Student: What surface does the binder cover? The target is a DNA methyltransferase from the Terrabacteria group, possibly just one domain of it, and the binder is a nanobody.

Target sequence: MDRALAARMLEVVQDIPPGRVATYGDVAARAGSASPRFAGWVLAHLSDETTPWHRVIRADGRLVAALREEQSRRLRTEGVPVDDGRVDLAHYRLRE

Starting nanobody: QVQLVESGGGLVQAGGSLRLSCAASGSGPFFFAMGWYRQAPGKQRELVAAIILHGRIKYADSVKGRFTLSRDNAKNTVYLQMNSLKPEDTAVYYCNVDTLDSYWGQGTQVTVSS

A model of the two together, with the target as the first chain:
């Protein structure tokens, strides 16, 4: 396991402000990686309750099915609409 | 890619038990979530039980206390122990694995007779 890369990915996620989302690919790219799969693994295995994992979504704007209810609730609380399990990336995706 | 092999469905009398299993295989899989959904005729597919972030297990309210999800990490397999079955549990049960994509089994019929 690349511990330095995982730590950078967690830092990227911590820096996503409320009201914005990133894709797994965005997290990977910002951490210097070409692996959205590793970003997914990091969030699944290394995040905790303080990690804003709910702000990370699929590249197509859809939420993970098993987490859809909880993730939708958290995103809506932060002012990010979720319609039929999808976030409008054009309006809410983290810039830069 | 992830391949899913389901087993354990069937016909059972009310009050009985069934155990479903779903083995996931494929090139280097990680699982963001793994579990079971069900769909009764004329209804939308609904979550039954899943292992999600941080090892938490989420159950539908209608099955809580009766169904138990467990995992064998060495085999990438989840098991759904279904006890105290009721006719309203009758449905097609689908194994689901979420990575960055969503993968579904073909479904297994569970029929609970009164």
């Amino acid at each position: 396991m690349d511990r330095a890369l995982a730590a950078r990915m967690l830092e990227v996620v911590q820096d996503i402000p409320p009201g914005r989302v990133a894709t797994y690919g965005d997290v990977a790219a910002r951490a210097g990686s070409a692996s959205p799969r590793f970003a997914g693994w990091v969030l699944a295995h290394l995040s905790d309750e303080t990690t804003p994992w709910h702000r990370v979504i699929r590249a197509d704007g859809r939420l993970v099915a098993a987490l859809r209810e909880e993730q939708s609730r958290r995103l809506r609380t932060e002012g990010v609409p979720v319609d039929d399990g999808r976030v409008d990336l054009a309006h809410y995706r983290l810039r830069e | 890619q992830v391949q899913l092999v389901e087993s354990g469905g069937g016909l059972v009398q009310a009050g009985g038990s069934l155990r479903l299993s779903c083995a996931a295989s494929g090139s280097g899989p990680f699982f963001f979530a793994m579990g079971w959904y069900r769909q009764a005729p004329g209804k939308q597919r609904e979550l039954v039980a899943a292992i999600i972030l941080h090892g938490r297990i989420k159950y539908a309210d209608s099955v809580k206390g009766r169904f138990t999800l467990s995992r064998d990490n060495a085999k990438n397999t989840v098991y759904l122990q279904m006890n105290s079955l009721k006719p309203e549990d009758t449905a097609v049960y689908y194994c689901n694995v979420d990575t960055l994509d969503s993968y579904w089994g073909q479904g297994t019929q569970v029929t609970v007779s009164s």

Tutor: It covers a mostly helical surface: the target's Y24, the stretch from P36 to D48, W53, R58 and the stretch from V64 to E70. Numbering is sequential along each chain, not by an antibody scheme. All structures and outcomes here are computed, with no measured affinities behind them.

Student: The first trial is F32M, in the binder's CDR1. Does it bind more or less avidly than the starting design?

Tutor: Apparently neither; predicted binding looks unchanged. The binder's F32 lies against the target's Y24, L43, A44, V64 and L67. Methionine keeps Y24 and V64 and adds G40, but gives up the rest. Elsewhere, the binder's H54 gains a backbone hydrogen bond to target A44, while its K58 loses a salt bridge to target E69. A flexible hydrophobic chain seems an adequate substitute for the ring, but the starting design stays.

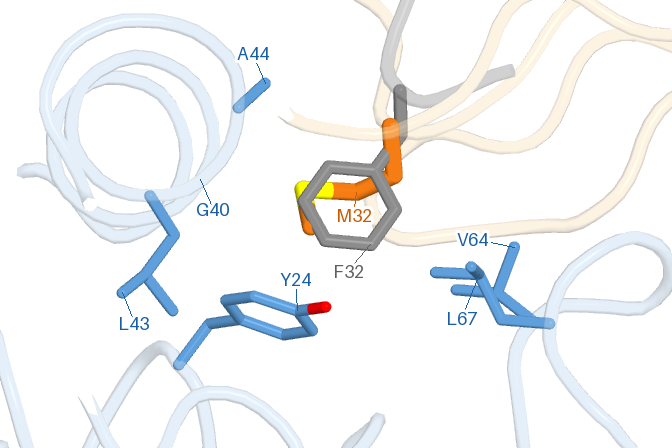
F32M near the target's Y24, G40, L43, A44, V64 and L67, with the old side chain gray, the new one orange and target residues blue. These views use one predicted model apiece and draw its polar contacts as dashes; the discussion ignores those that don't recur across predictions.

Student: Is the interaction likely to be reinforced by P29M/A33N/L100R?

Tutor: No, it is likely undermined, and severely. The binder's P29 and A33, in CDR1, only graze the target's R37 and A66, respectively. Its L100, in CDR3, nestles against target Y24, P36 and R37. The variant has no reliable placement on the target. A new arginine beside target R37 could be repelled, but no single mutation can be blamed.

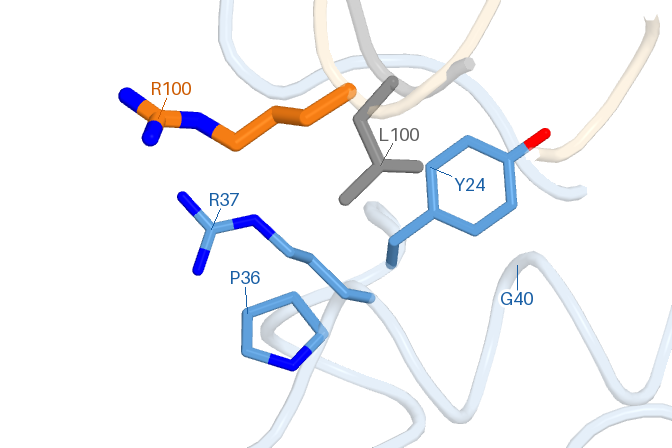
L100R with the target's Y24, P36, R37 and G40.

Student: Does F31D/A33V/A50W improve recognition of the target?

Tutor: No, predicted recognition worsens. The binder's F31 skims target A44, while its A33 and A50, the latter in CDR2, skim target A66. The variant's position is too uncertain to read new contacts. Enlarging both alanines might crowd A66, though replacing a ring with a charge at 31 could also matter.

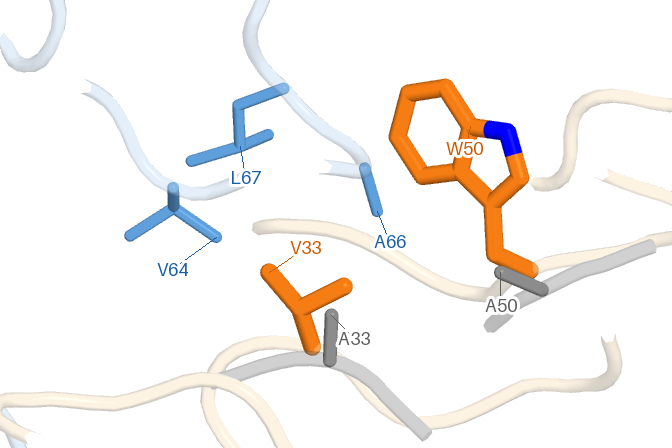
A33V and A50W with the target's V64, A66 and L67.

Student: Suppose I say that I52V, in CDR2, would impair recognition. True?

Tutor: Not true; predicted recognition stays about steady. The binder's I52 rests on the target's A66 and L67, and the shorter valine keeps only L67. The binder's K58 trades its salt bridge with target E69 for a hydrogen bond to the A66 backbone, while its D98 loses a bond to that backbone. The trimming seems tolerated, but isn't carried forward.

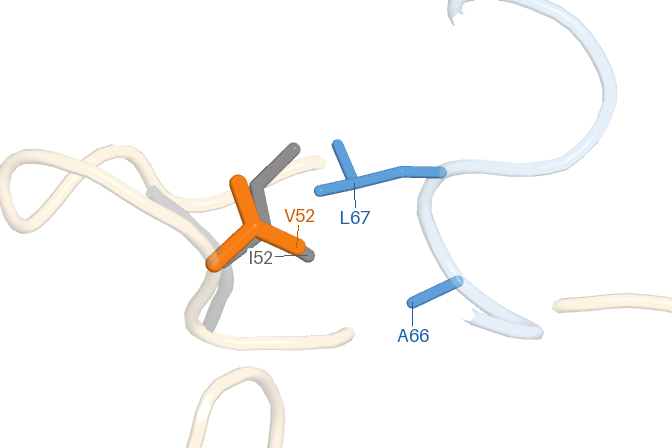
I52V with the target's A66 and L67.

Student: True or false: compared with the best design so far, F32Y changes binding very little.

Tutor: False; modelled binding deteriorates. Tyrosine adds just a hydroxyl to the binder's F32, yet no dependable binding arrangement emerges. That ring sits among the target's Y24, L43, A44, V64 and L67, so I infer that this largely nonpolar patch lacks room or a partner for a polar tip.

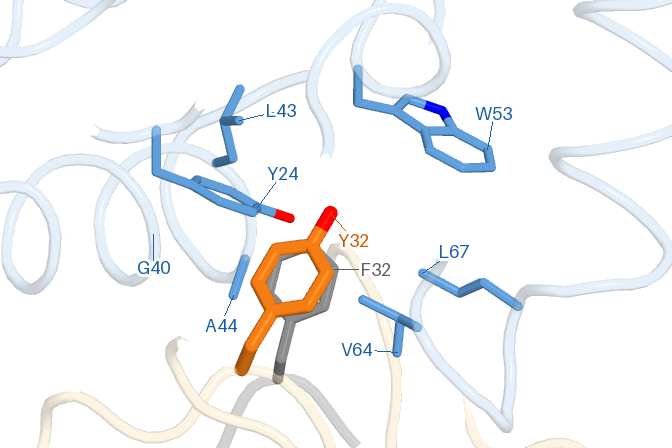
F32Y with the target's Y24, G40, L43, A44, W53, V64 and L67.

Student: Would switching to H54K, in CDR2, improve our hit?

Tutor: No, it is a predicted setback. The binder's H54 hydrogen-bonds to both the side chain and backbone of target S47, and leans on S47 and D48. Lysine might seem a good partner for the acidic D48, but the complex can't be modelled with confidence. Perhaps a long, flexible chain fits this loop poorly.

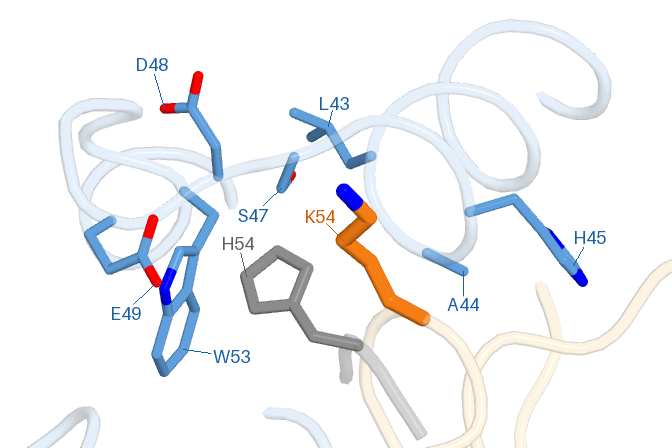
H54K with the target's A44, S47, D48, E49 and W53.

Student: After S102Y, in CDR3, does the binder hold on more or less avidly?

Tutor: Less avidly, the prediction suggests. The binder's S102 only brushes the target's R58. Tyrosine can stack against arginine, but here the binder's placement becomes uncertain. So faint an original contact doesn't explain the loss.

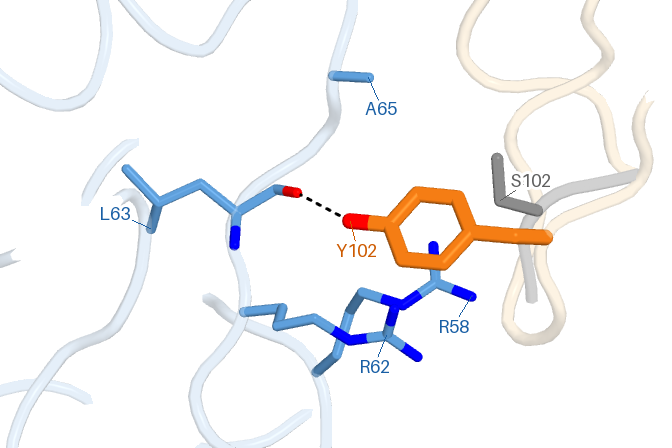
S102Y with the target's R58, R62, L63 and A65.

Student: Is L100F likely to reinforce the interaction?

Tutor: No, it is likely left as is. Like the leucine, the binder's F100 sits against the target's Y24, P36 and R37, and its backbone hydrogen-bonds to target R58. The ring also reaches target G40, while the binder's F32 slips off target L43. There seems to be room for a larger hydrophobic group without any clear reward, so leucine stays.

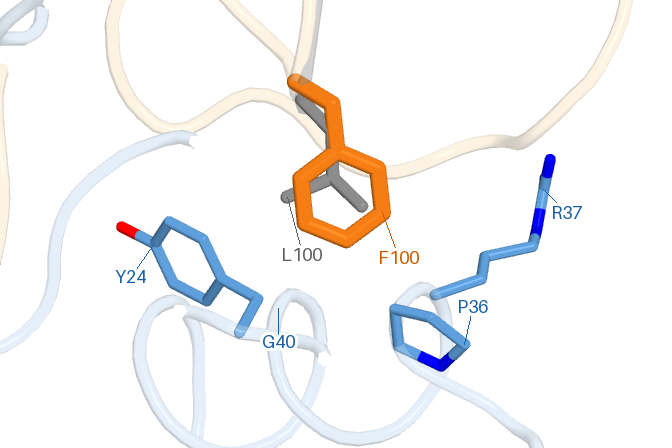
L100F with the target's Y24, P36, R37 and G40.

Student: Does H54S confer better recognition?

Tutor: No, recognition is predicted to worsen, and no trustworthy model of the complex results. Serine can hydrogen-bond, but may be too short to replace the binder's histidine against target S47 and D48. With lysine also faring poorly, polarity alone seems insufficient here.

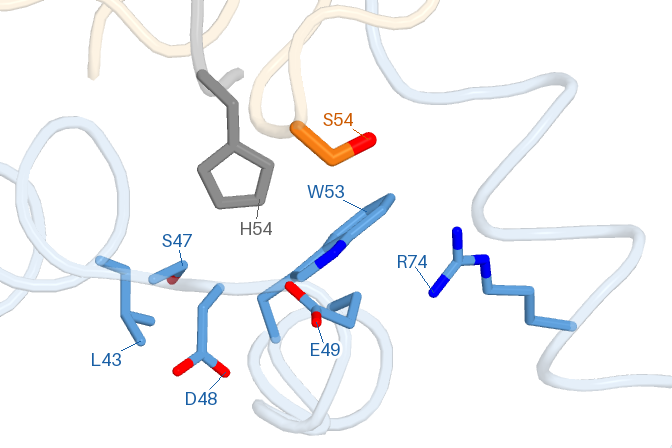
H54S with the target's L43, S47, D48, E49 and W53.

Student: Suppose I say that A50W alone would impair recognition. True?

Tutor: True, recognition is expected to suffer. The binder's A50 is just within reach of target A66, and with tryptophan the binder finds no convincing position. The large ring system probably doesn't fit. This could account for the loss with F31D/A33V/A50W, though it doesn't clear the other two mutations.

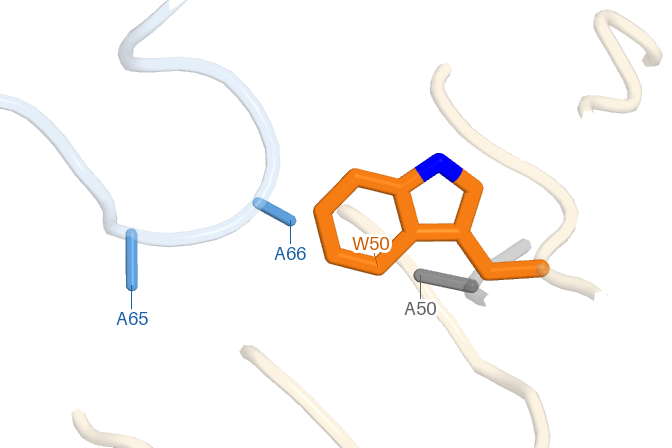
A50W with the target's A65 and A66.

Student: True or false: F30I, in CDR1, changes binding very little.

Tutor: False; computed binding deteriorates. The binder's F30 lies over the target's G40, W41 and H45, whereas the isoleucine variant can't be placed reliably. Glycine leaves a flat spot on a helix, and with aromatic neighbours that plausibly suits a ring better than a branched chain.

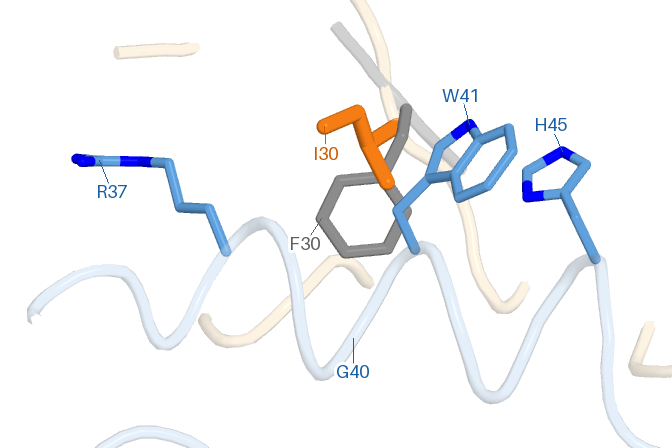
F30I with the target's R37, G40, W41 and H45.

Student: Would switching to G28I/P29D/H54N improve our hit?

Tutor: Yes, it is a predicted improvement and becomes the best design so far. The binder's G28 and P29, in CDR1, had only grazed target R37. Now D29 forms a salt bridge with it, while I28 makes no lasting contact. The binder's N54 keeps the hydrogen bond to the target's S47 backbone and adds a backbone-to-backbone bond with A44, but gives up histidine's other contacts. In the framework, the binder's Y37 settles against target A65. The new charge pair is an appealing explanation, but none of these mutations is tried alone, so the credit stays with the set.

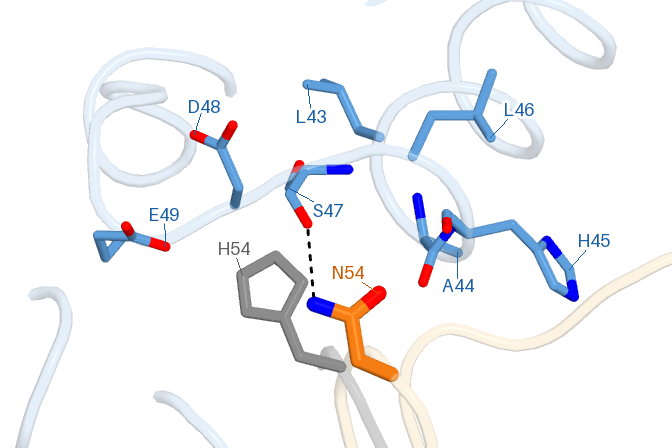
H54N with the target's L43, A44, H45, S47 and D48.

Student: With those mutations carried forward, does F31L make binding more or less avid?

Tutor: Less avid, going by the prediction. The binder's F31 has only a glancing contact with target A44, yet leucine leaves the binder's position unresolved. The contacts don't explain this; the ring may help shape CDR1.

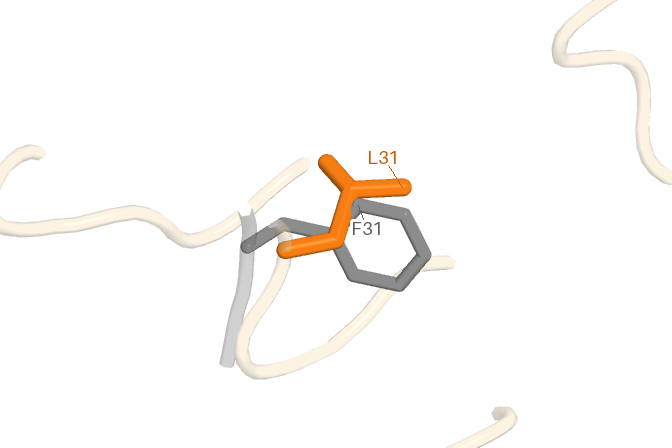
F31L, with no target residue close enough to be drawn.

Student: Is the interaction likely to be reinforced by F32L?

Tutor: Yes, likely reinforced by a large margin, making this the best design so far. By now the binder's F32 contacts the target's Y24, G40, A44 and V64. Leucine keeps these except A44, and the binder's K58 loses a hydrogen bond to the target's A66 backbone, so added contacts don't explain the gain. Methionine was neutral here and tyrosine harmful, albeit in the starting design. I infer that the patch prefers a compact nonpolar side chain.

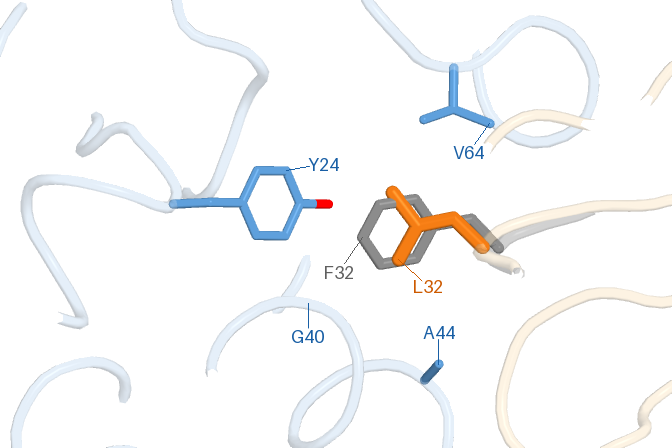
F32L with the target's Y24, G40, A44 and V64.

Student: Keeping L32, does F30N improve recognition?

Tutor: No, modelled recognition worsens. The binder's F30 now covers the target's R37, G40 and W41, whereas asparagine hardly reaches R37 and W41. Salt bridges also disappear, from binder D29 to target R37 and from binder R56 to target E70. Since isoleucine also lost ground, the broad aromatic face seems to matter, perhaps steadying other contacts too.

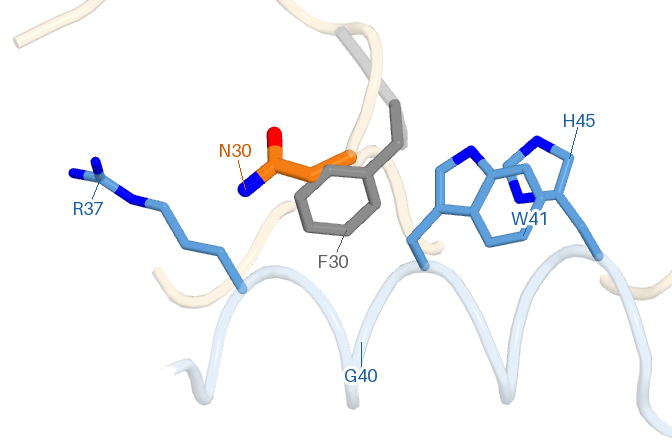
F30N with the target's R37, G40, W41 and H45.

Student: Suppose I say that A33G would impair recognition. True?

Tutor: Not true; predicted recognition improves, and this becomes the best design so far. Alanine and glycine at binder position 33 both just skim the target's V64 and A66. The gains are nearby: the binder's L32 now presses on target A44, and its I52 on target A66. Removing the methyl may give those residues the room or backbone freedom to settle. That fits the losses with asparagine and valine here, although both came with other mutations.

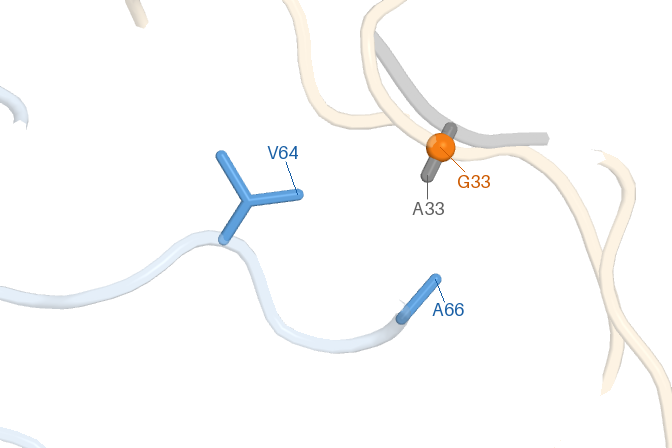
A33G with the target's V64 and A66.

Student: True or false: on top of that, L53V, in CDR2, changes binding very little.

Tutor: False; predicted binding deteriorates sharply. The binder's L53 reaches the target's W53 and L67. Valine loses both and only grazes target A44, and the binder's L32 also loses its hold on A44. Valine is still hydrophobic but probably too short, so leucine stays.

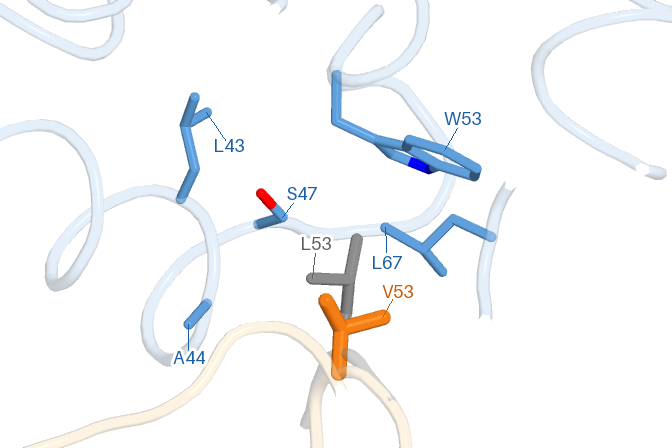
L53V with the target's L43, A44, S47, W53 and L67.

Student: Which design is best overall?

Tutor: The one carrying G28I/P29D/F32L/A33G/H54N. It is predicted to bind far better than the starting design, with a confidently modelled interface.

Final nanobody: QVQLVESGGGLVQAGGSLRLSCAASGSIDFFLGMGWYRQAPGKQRELVAAIILNGRIKYADSVKGRFTLSRDNAKNTVYLQMNSLKPEDTAVYYCNVDTLDSYWGQGTQVTVSS

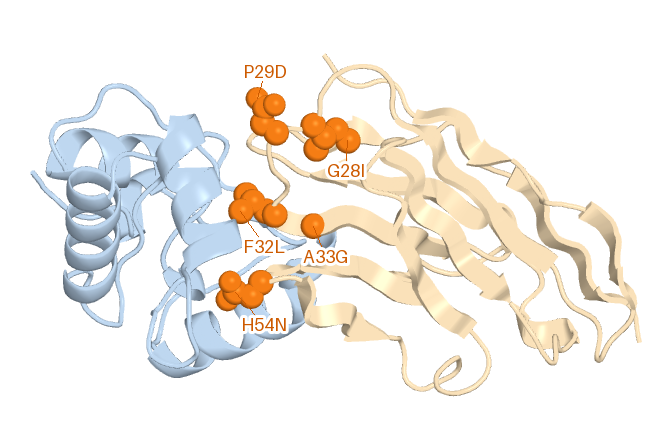
The whole final complex, with the target pale blue, the binder pale orange and side chains that differ from the start as orange spheres.

Student: So what does this target want from a binder?

Tutor: The predictions favor well-fitted hydrophobic side chains: an aromatic ring at binder position 30 over target G40 and W41, a compact leucine at 32 against target Y24, A44 and V64, and leucine's reach at 53 toward target W53 and L67. Binder position 52 accepts isoleucine or valine against target L67, and 100 accepts leucine or phenylalanine against target Y24, P36 and R37.

Around these, the favored design pairs charges: binder D29 with target R37, binder R56 with target E70, binder K58 with target E69, and binder D98 with target R58. The binder's N54 hydrogen-bonds to the target backbone at A44 and S47, and its Y37 does so at A65 and A66. These polar contacts are not individually shown to be essential.

On the binder, the predictions also favor glycine at 33 and keeping phenylalanine at 31. They argue against bulky rings at 50 or 102, tyrosine at 32, lysine or serine at 54, giving up the ring at 30, and shortening the leucine at 53.